# Reading an Interface Residue by Residue: A Minibinder Against a DUF4019 Protein

The target is a DUF4019 domain-containing protein from Flavobacteriales, and the binder is an 86-residue minibinder. Everything here is computed, not measured: the poses are modelled, and the outcomes are predictions of binding drawn from a model's score of the interface.

Target sequence: MKKFIIILFGLLLFNNLLAQKHTTKYITEANKIGLEWWNQVNTSEYQKAYNLLSDILKTRFTFNSWKKQISLLMDEYGTFENRSVIDTYFMSEIEGLEDGFYVVIKYRSEYTKTKNHTENLLLKQNDNLKWEIFDFNYEFQNIEVPEKL

Starting design: MEEPRVFRYEVDGREYLVEIYRVAEDAFRIVIRTPDGAVYAVFQSAYLALVEGDERFRALFASGVVTDEDLRAYVESLLERVRARE

Modelled complex:
């Protein structure tokens, strides 16, 4: 009885250390994909960027439809100048979404036609353990917006 | 692109015109304009709103079925964030 309890406690501690190691690995992998994806979008490599989208997004958008929408968005932004990661976190589930592992990456971004620009990615790990773009959002202001509203 | 849902509302004596476009089953693009037509802020959000949003808007993004009141409340929260950054 006592030896079994000690072994079980040791297994619980070992599992916690493994979970932390996997979380760091997942964030690192997802962050690499997120930056790769944004680089492809910002350099107009739209086919490559489309190939990194999740199956859900590929079902929702054909390549031509997606390319049209993302290119119009890039025209709204103007020329890309800079991006930095301001936060990342891992989630083993999101209520209301399909089961799986997720990483959120938040960026501060600078473009010539916008200000106060943030970009956020949601990545999901697929069945082949690869990270794919599952969602993105953004907020920005036009550079002509009055500062005091 | 479908026709947007359009709302007018006022906060702190300033009037805004809000255009809400559904860009996917579970995603919206929201354009907020000042009365002269200039773009004040643009948002697009879907699942990330579920992660960081108010519980009362959970159904807004999970199901894609929303009321005008839910959209107004969500837009008000986004607008408050943008104004606080200034």
């Amino acid at each position: 009885m006592k030896k079994f309890i000690i072994i079980l406690f040791g297994l619980l501690l070992f599992n916690n250390l493994l979970a932390q190691k996997h979380t760091t690995k997942y964030i690192t992998e997802a962050n690499k994909i997120g930056l790769e994806w944004w680089n492809q979008v910002n350099t107009s490599e739209y086919q490559k960027a489309y190939n990194l989208l999740s199956d859900i997004l590929k079902t929702r958008f054909t390549f031509n439809s997606w390319k049209k929408q993302i290119s119009l968005l890039m025209d709204e932004y103007g020329t890309f100048e800079n991006r930095s990661v301001i936060d990342t976190y891992f989630m083993s589930e999101i209520e209301g979404l399909e089961d799986g592992f997720y990483v959120v990456i938040k960026y501060r971004s600078e473009y010539t036609k916008t200000k106060n620009h943030t970009e956020n990615l949601l990545l999901k790990q697929n069945d082949n353990l690869k990270w794919e773009i599952f969602d993105f959002n953004y907020e920005f202001q036009n550079i002509e917006v009055p500062e005091k509203l | 692109m479908e026709e947007p849902r359009v709302f007018r509302y006022e906060v702190d004596g300033r009037e805004y015109l809000v255009e809400i476009y559904r860009v996917a089953e579970d995603a919206f693009r929201i354009v907020i304009r000042t009365p002269d037509g200039a773009v004040y802020a643009v948002f697009q959000s879907a699942y990330l709103a579920l992660v960081e949003g108010d519980e009362r808007f959970r159904a807004l993004f999970a199901s894609g079925v929303v009321t005008d009141e839910d959209l107004r409340a969500y837009v008000e929260s986004l607008l408050e964030r943008v104004r606080a950054r200034e």

## How the starting design sits

The binder's strand 4 lies along a target strand, with backbone pairing from V42 to target F140 and from Q44 to target Y138. Helix 1 follows, pressing L48 and V51 onto a largely greasy patch that includes target Y89, M91, I94, V104 and L122. Charges frame this core: binder D26 pairs with target R60, R29 with E76, E52 with K106, and both R81 and R85, on helix 3, with E139.

Each variant below is built on the baseline, the running best design, and replaces it only if predicted to be better.

## The end of strand 4, and helix 3

The mutation S45P sits at the end of strand 4. This variant is expected to bind about as well as the baseline, which stays. S45 only brushes target N137, and P45 makes no steady contact. With so little contact to begin with, there was probably little to lose.

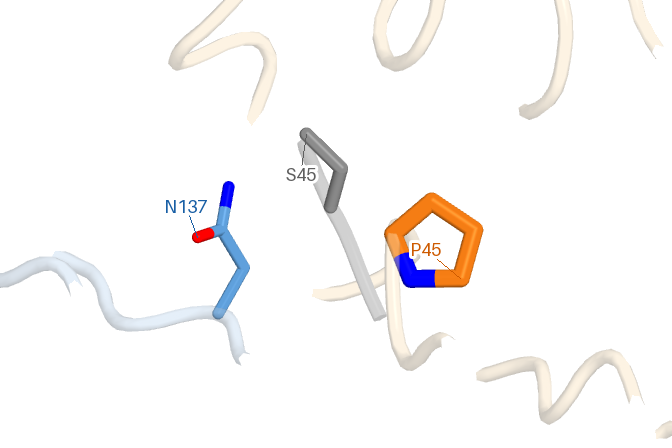
Close-up of S45P near target N137, with the old side chain gray, the new one orange and the target blue. The close-ups each come from a single predicted structure, whose polar contacts are dashed; the description keeps to bonds found in a majority of the models.

The next variant combines S45T with E52V, on helix 1. It is computed to be neither favorable nor unfavorable, so the baseline stays. T45 hydrogen-bonds to the backbone of target Y138 and packs against E139, while V52 gives up E52's salt bridge with target K106. The gain may offset the loss, but the pose also differs, so the two effects can't be separated.

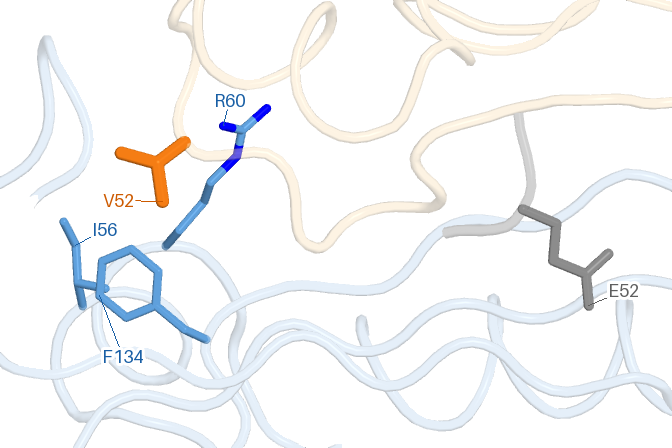
Close-up of E52V with target I56, R60 and F134, the old binder laid onto the new pose.

V82F changes a helix 3 residue. It is expected to be a much stronger binder and becomes the baseline. V82 packs on target Q141 alone; F82 reaches N116, E139, F140 and Q141, probably because the larger aromatic ring covers more surface. The pose shifts too: binder Y40 now pairs with target N142, while the D26 salt bridge with R60 is lost.

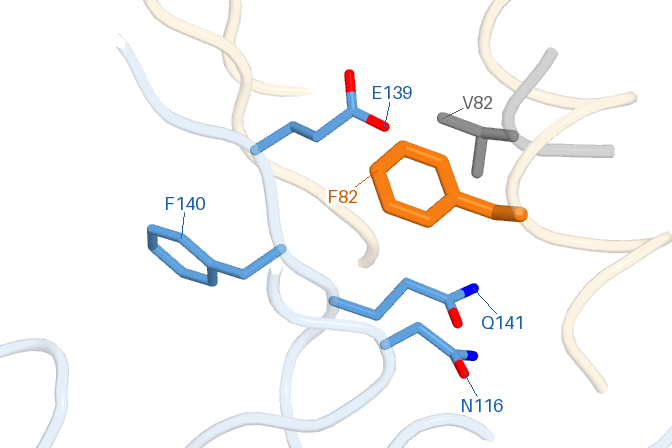
Close-up of V82F with target N116, E139, F140 and Q141.

## Strand 4 against the face of helix 1

Q44S and E52L come together in the next variant, which is computed to be very unfavorable; the baseline stays. Q44 pairs with target Y138 through its backbone and adds a further hydrogen bond, whereas S44 only packs there. E52 loses its salt bridge with target K106, which an uncharged leucine cannot replace. Since E52V came out even in its own pairing, the blame can't be assigned to either mutation.

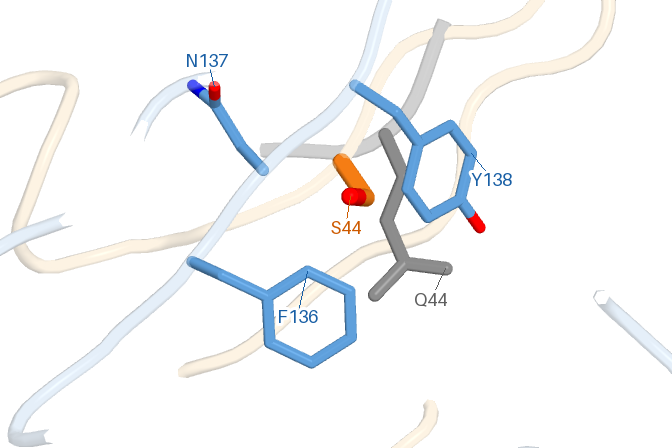
Close-up of Q44S with target F136, N137 and Y138.

R14Y, S45L and A49R are made together. The result is expected to be a weaker binder, and the baseline is kept. Y14 loses R14's hydrogen bond to the backbone of target K148, and L45 finds no steady contact. R49 forms a salt bridge with target E139 but gives up A49's packing on L97 and its backbone hydrogen bond to D135. The new charge pair apparently doesn't cover the combined losses.

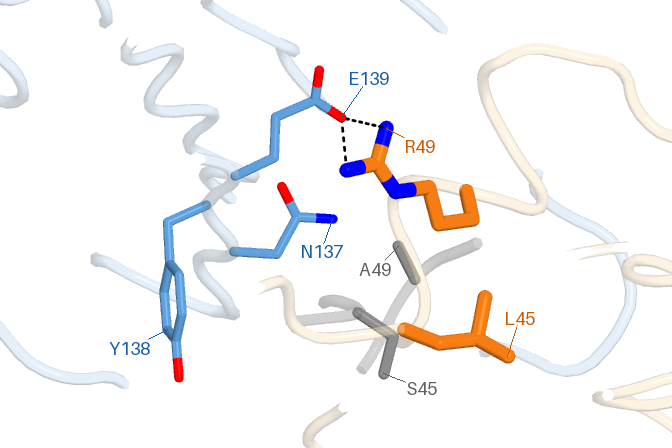
Close-up of S45L and A49R with target N137, Y138 and E139, the old binder laid onto the new pose.

Another variant carries V39S and A49Y. It is predicted to be on par with the baseline, which stays. S39 hydrogen-bonds to target N142 through both backbone and side chain, while Y49 loses both A49 contacts. As the pose shifts, D26 regains its salt bridge with target R60 and Y40 loses its pairing with N142. Gains and losses may simply balance.

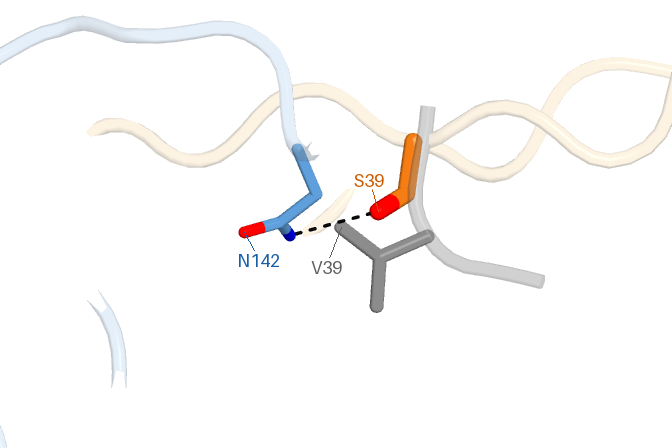
Close-up of V39S with target N142.

Y40V, R81N and R85L change strand 4 and helix 3 at once. This variant is computed to be very unfavorable, leaving the baseline in place. In the baseline, Y40 bonds with target Q141 and N142, and both arginines form salt bridges with E139. In the variant, the model no longer settles on a placement it trusts. Removing two positive charges facing an acidic residue is a plausible cause, though Y40V may share it.

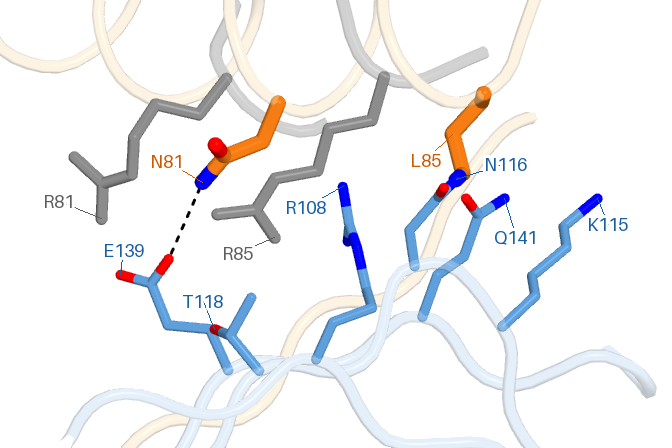
Close-up of R81N and R85L with target R108, K115, N116, T118, E139 and Q141.

L48I, A49G and R81A are tried together next. The variant is expected to be a weaker binder, so the baseline holds. I48 keeps all of L48's contacts, with target I56, L57, F134 and D135. G49 loses the packing on L97, and A81 has no charge to offer E139. Those losses, along with Y40's contacts, look likelier to matter than the leucine-to-isoleucine swap.

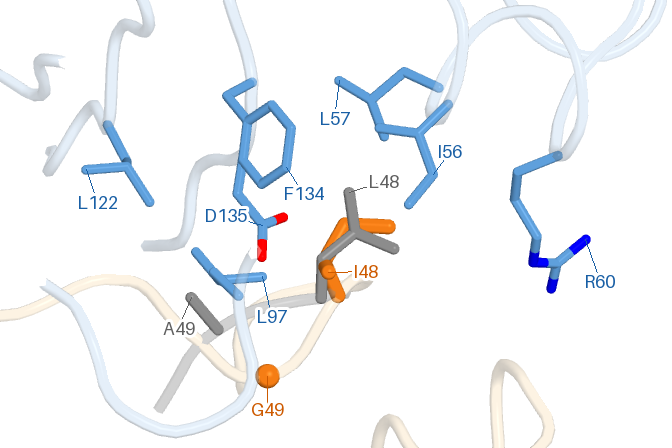
Close-up of L48I and A49G with target I56, L57, R60, L97, L122, F134 and D135.

A24V, L48W and R81F form another set. It is predicted to be a much weaker binder, and the baseline stays. V24 gains packing on target F61, but W48 keeps only a faint touch on D135, and F81 loses the salt bridge with E139. Tryptophan is probably too bulky for the place leucine fills, though the other changes may contribute.

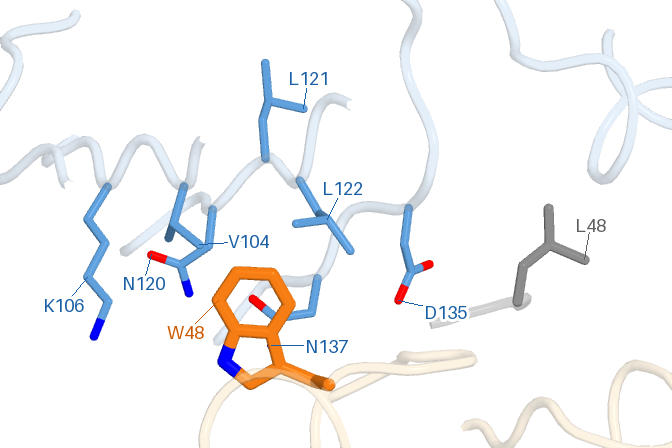
Close-up of L48W with target V104, K106, N120, L121, L122, D135 and N137, the old binder laid onto the new pose.

## The middle of strand 4 and the start of helix 1

F43R and Q44T sit side by side on strand 4. The variant is computed to be favorable and becomes the baseline. F43 packs on target E139; R43 instead forms a salt bridge with D135, hydrogen-bonds to the backbone of F136 and pairs with Y138. T44 keeps little of Q44's contact. Arginine's positive charge suits acidic D135, which may explain the gain, although the two mutations were not tested apart.

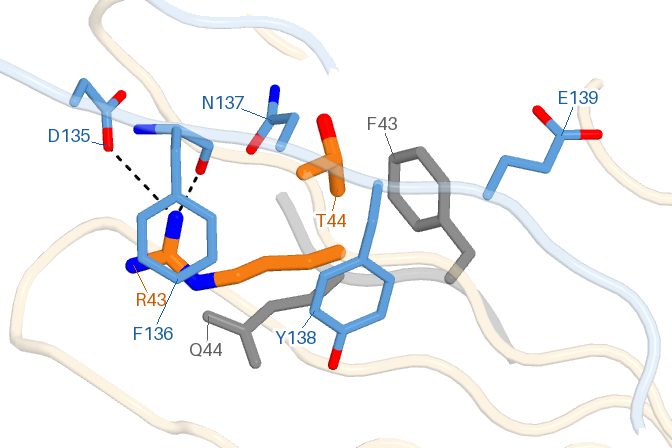
Close-up of F43R and Q44T with target D135, F136, N137, Y138 and E139.

A41G is paired with Y47P, at the start of helix 1. No real change is predicted, so the baseline remains. G41 keeps the backbone pairing with target F140 but not the packing. P47 still packs on F134 and D135, yet loses Y47's hydrogen bond to R60 and its contact with L97. The contacts that remain may be enough.

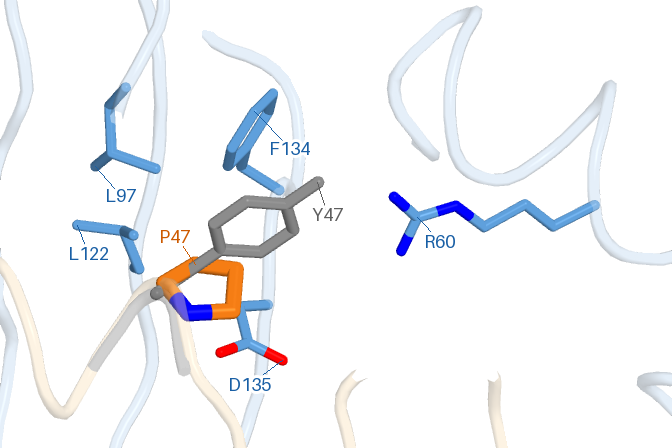
Close-up of Y47P with target R60, L97, L122, F134 and D135.

Y47P also appears in a variant with V51A and V65E. This one is expected to be a stronger binder, and all three mutations enter the baseline. The contacts don't explain why. P47 packs on target L97, F134 and D135 but lacks the hydrogen bond to R60; A51 touches only I94, where V51 reached five residues; position 65 makes no steady contact before or after.

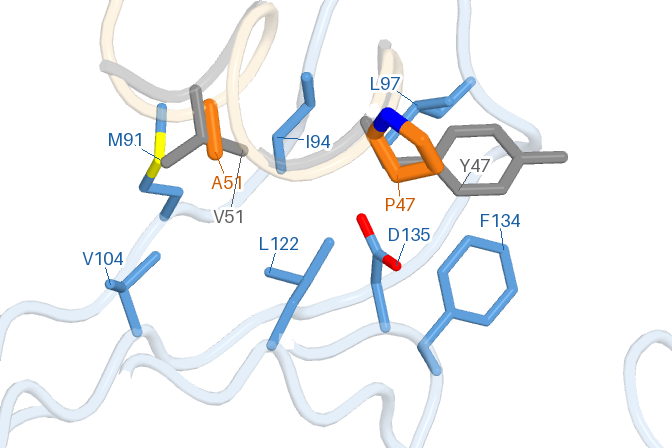
Close-up of Y47P and V51A with target M91, I94, L97, V104, L122, F134 and D135.

## The D26 loop, S45 and the outer positions

D26H, S45G and E52D are combined. The variant is computed to be unfavorable, and the baseline stays. H26 loses the salt bridge with target R60, and G45, lacking a side chain, loses S45's hydrogen bonds to D135 and N137. D52 keeps its negative charge and its salt bridge with K106, so it seems the least likely culprit.

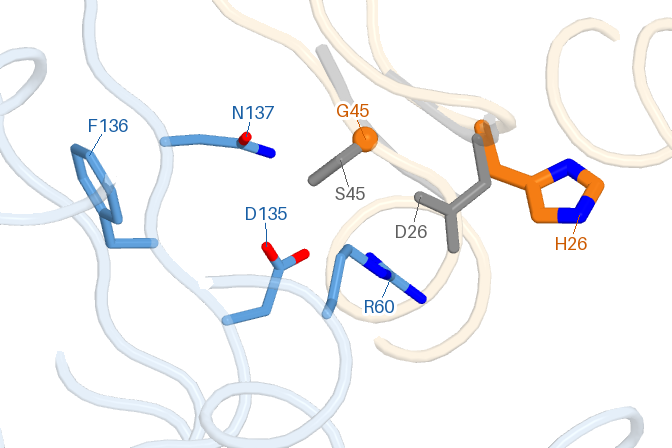
Close-up of D26H and S45G with target R60, D135, F136 and N137.

S45H is made alone. It is expected to be a much weaker binder, so the baseline is unchanged. H45 loses the hydrogen bonds to target D135 and N137, and the strand pairing shifts, with V39 and A41 giving up their backbone bonds to N142 and F140. Histidine's larger ring is probably a poor fit where small serine sits.

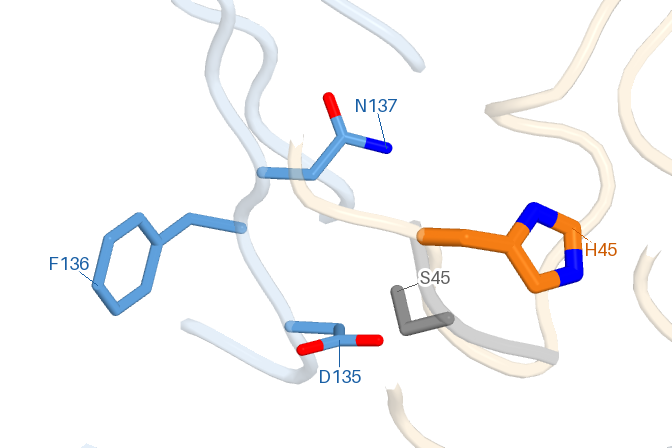
Close-up of S45H with target D135, F136 and N137.

D26Y, E52K and R81N remove three charged side chains in one variant. Its predicted strength is about level with the baseline, which stays. Y26 packs on target R60, but the salt bridges with R60, K106 and E139 are all gone. The contacts don't account for this tolerance; the model seems not to depend heavily on these three pairs here.

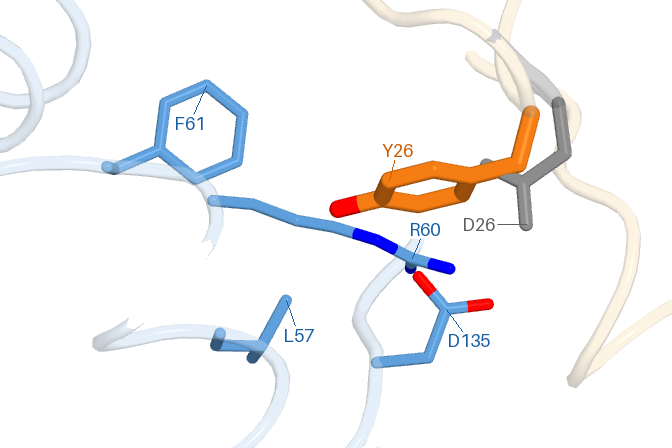
Close-up of D26Y with target L57, R60, F61 and D135.

V23L swaps one greasy residue for another on strand 2. The variant is predicted to match the baseline, which is kept. Neither side chain has steady contact with the target, which fits the lack of effect.

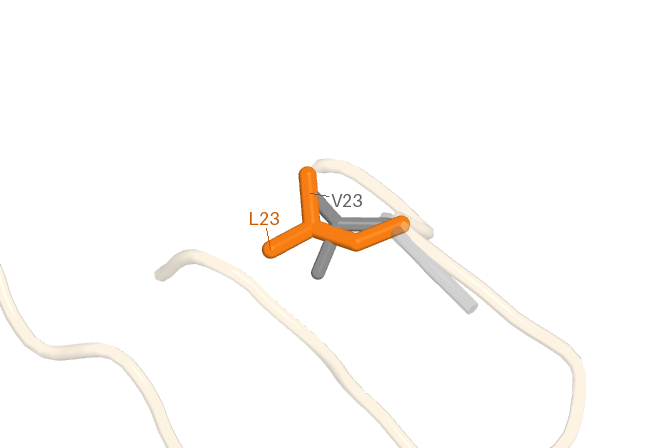
Close-up of V23L, where no target residue is close enough to be drawn.

D26E, R81Y and F82E are introduced together. The variant is computed to be very unfavorable; the baseline stays. The model loses confidence in the pose altogether. E82 places a negative charge near target E139 just as R81's positive charge disappears, so repulsion is a reasonable suspect. D26E preserves its charge and seems less so.

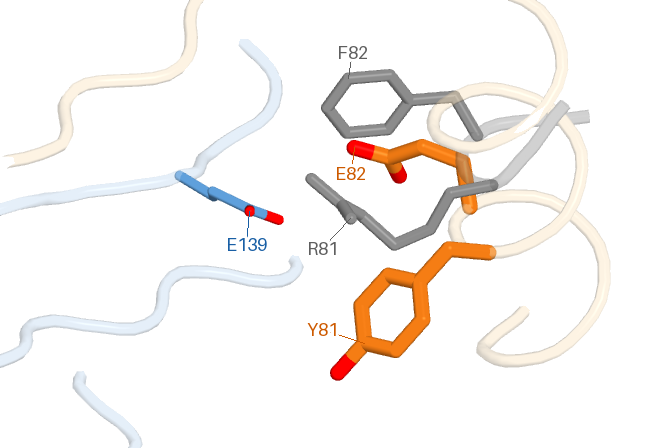
Close-up of R81Y and F82E with target E139, the variant laid onto the earlier design's pose.

E2S, V23L and A46L make up another variant. It is expected to be a stronger binder, and its mutations are carried forward. None of the three positions touches the target steadily before or after, so the contacts offer no explanation. V23L made no difference alone, which leaves E2S, A46L or the combination.

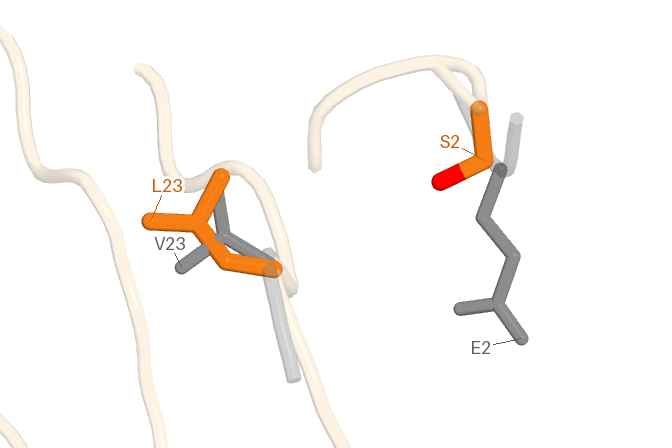
Close-up of E2S and V23L, where no target residue is close enough to be drawn.

That variant is the overall best, and is predicted to bind much more strongly than the starting design.

Final design: MSEPRVFRYEVDGREYLVEIYRLAEDAFRIVIRTPDGAVYAVRTSLPLALAEGDERFRALFASGEVTDEDLRAYVESLLERFRARE

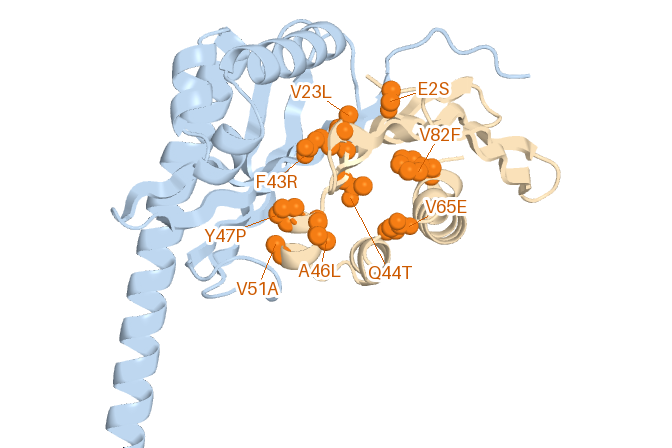
The whole final complex, target pale blue and binder pale orange, with side chains that differ from the start as orange spheres.

## What this target wants from a binder

The predictions favor a strand that pairs with target residues 138 to 142, followed by a helix over the greasy patch.

On helix 3, position 82 favors a large aromatic: V82F is the clearest single gain, and the set containing F82E fares badly. On strand 4, arginine at 43 suits acidic D135, though its gain came with Q44T. Position 45 favors something small. Serine serves well and proline and threonine were tolerated early on, but histidine alone is strongly disfavored, and leucine and glycine appear only in weaker sets.

On helix 1, position 48 wants a mid-sized greasy residue such as leucine; tryptophan lost its contacts. Proline at 47 and alanine at 51 are acceptable, for reasons the contacts don't reveal.

Around the rim, matching charges make sense: negative near target R60 and K106, positive near E139. They appear helpful rather than essential, since one variant lost three such pairs without a predicted penalty. What to avoid is bulk at 45 and, more tentatively, negative charge facing E139.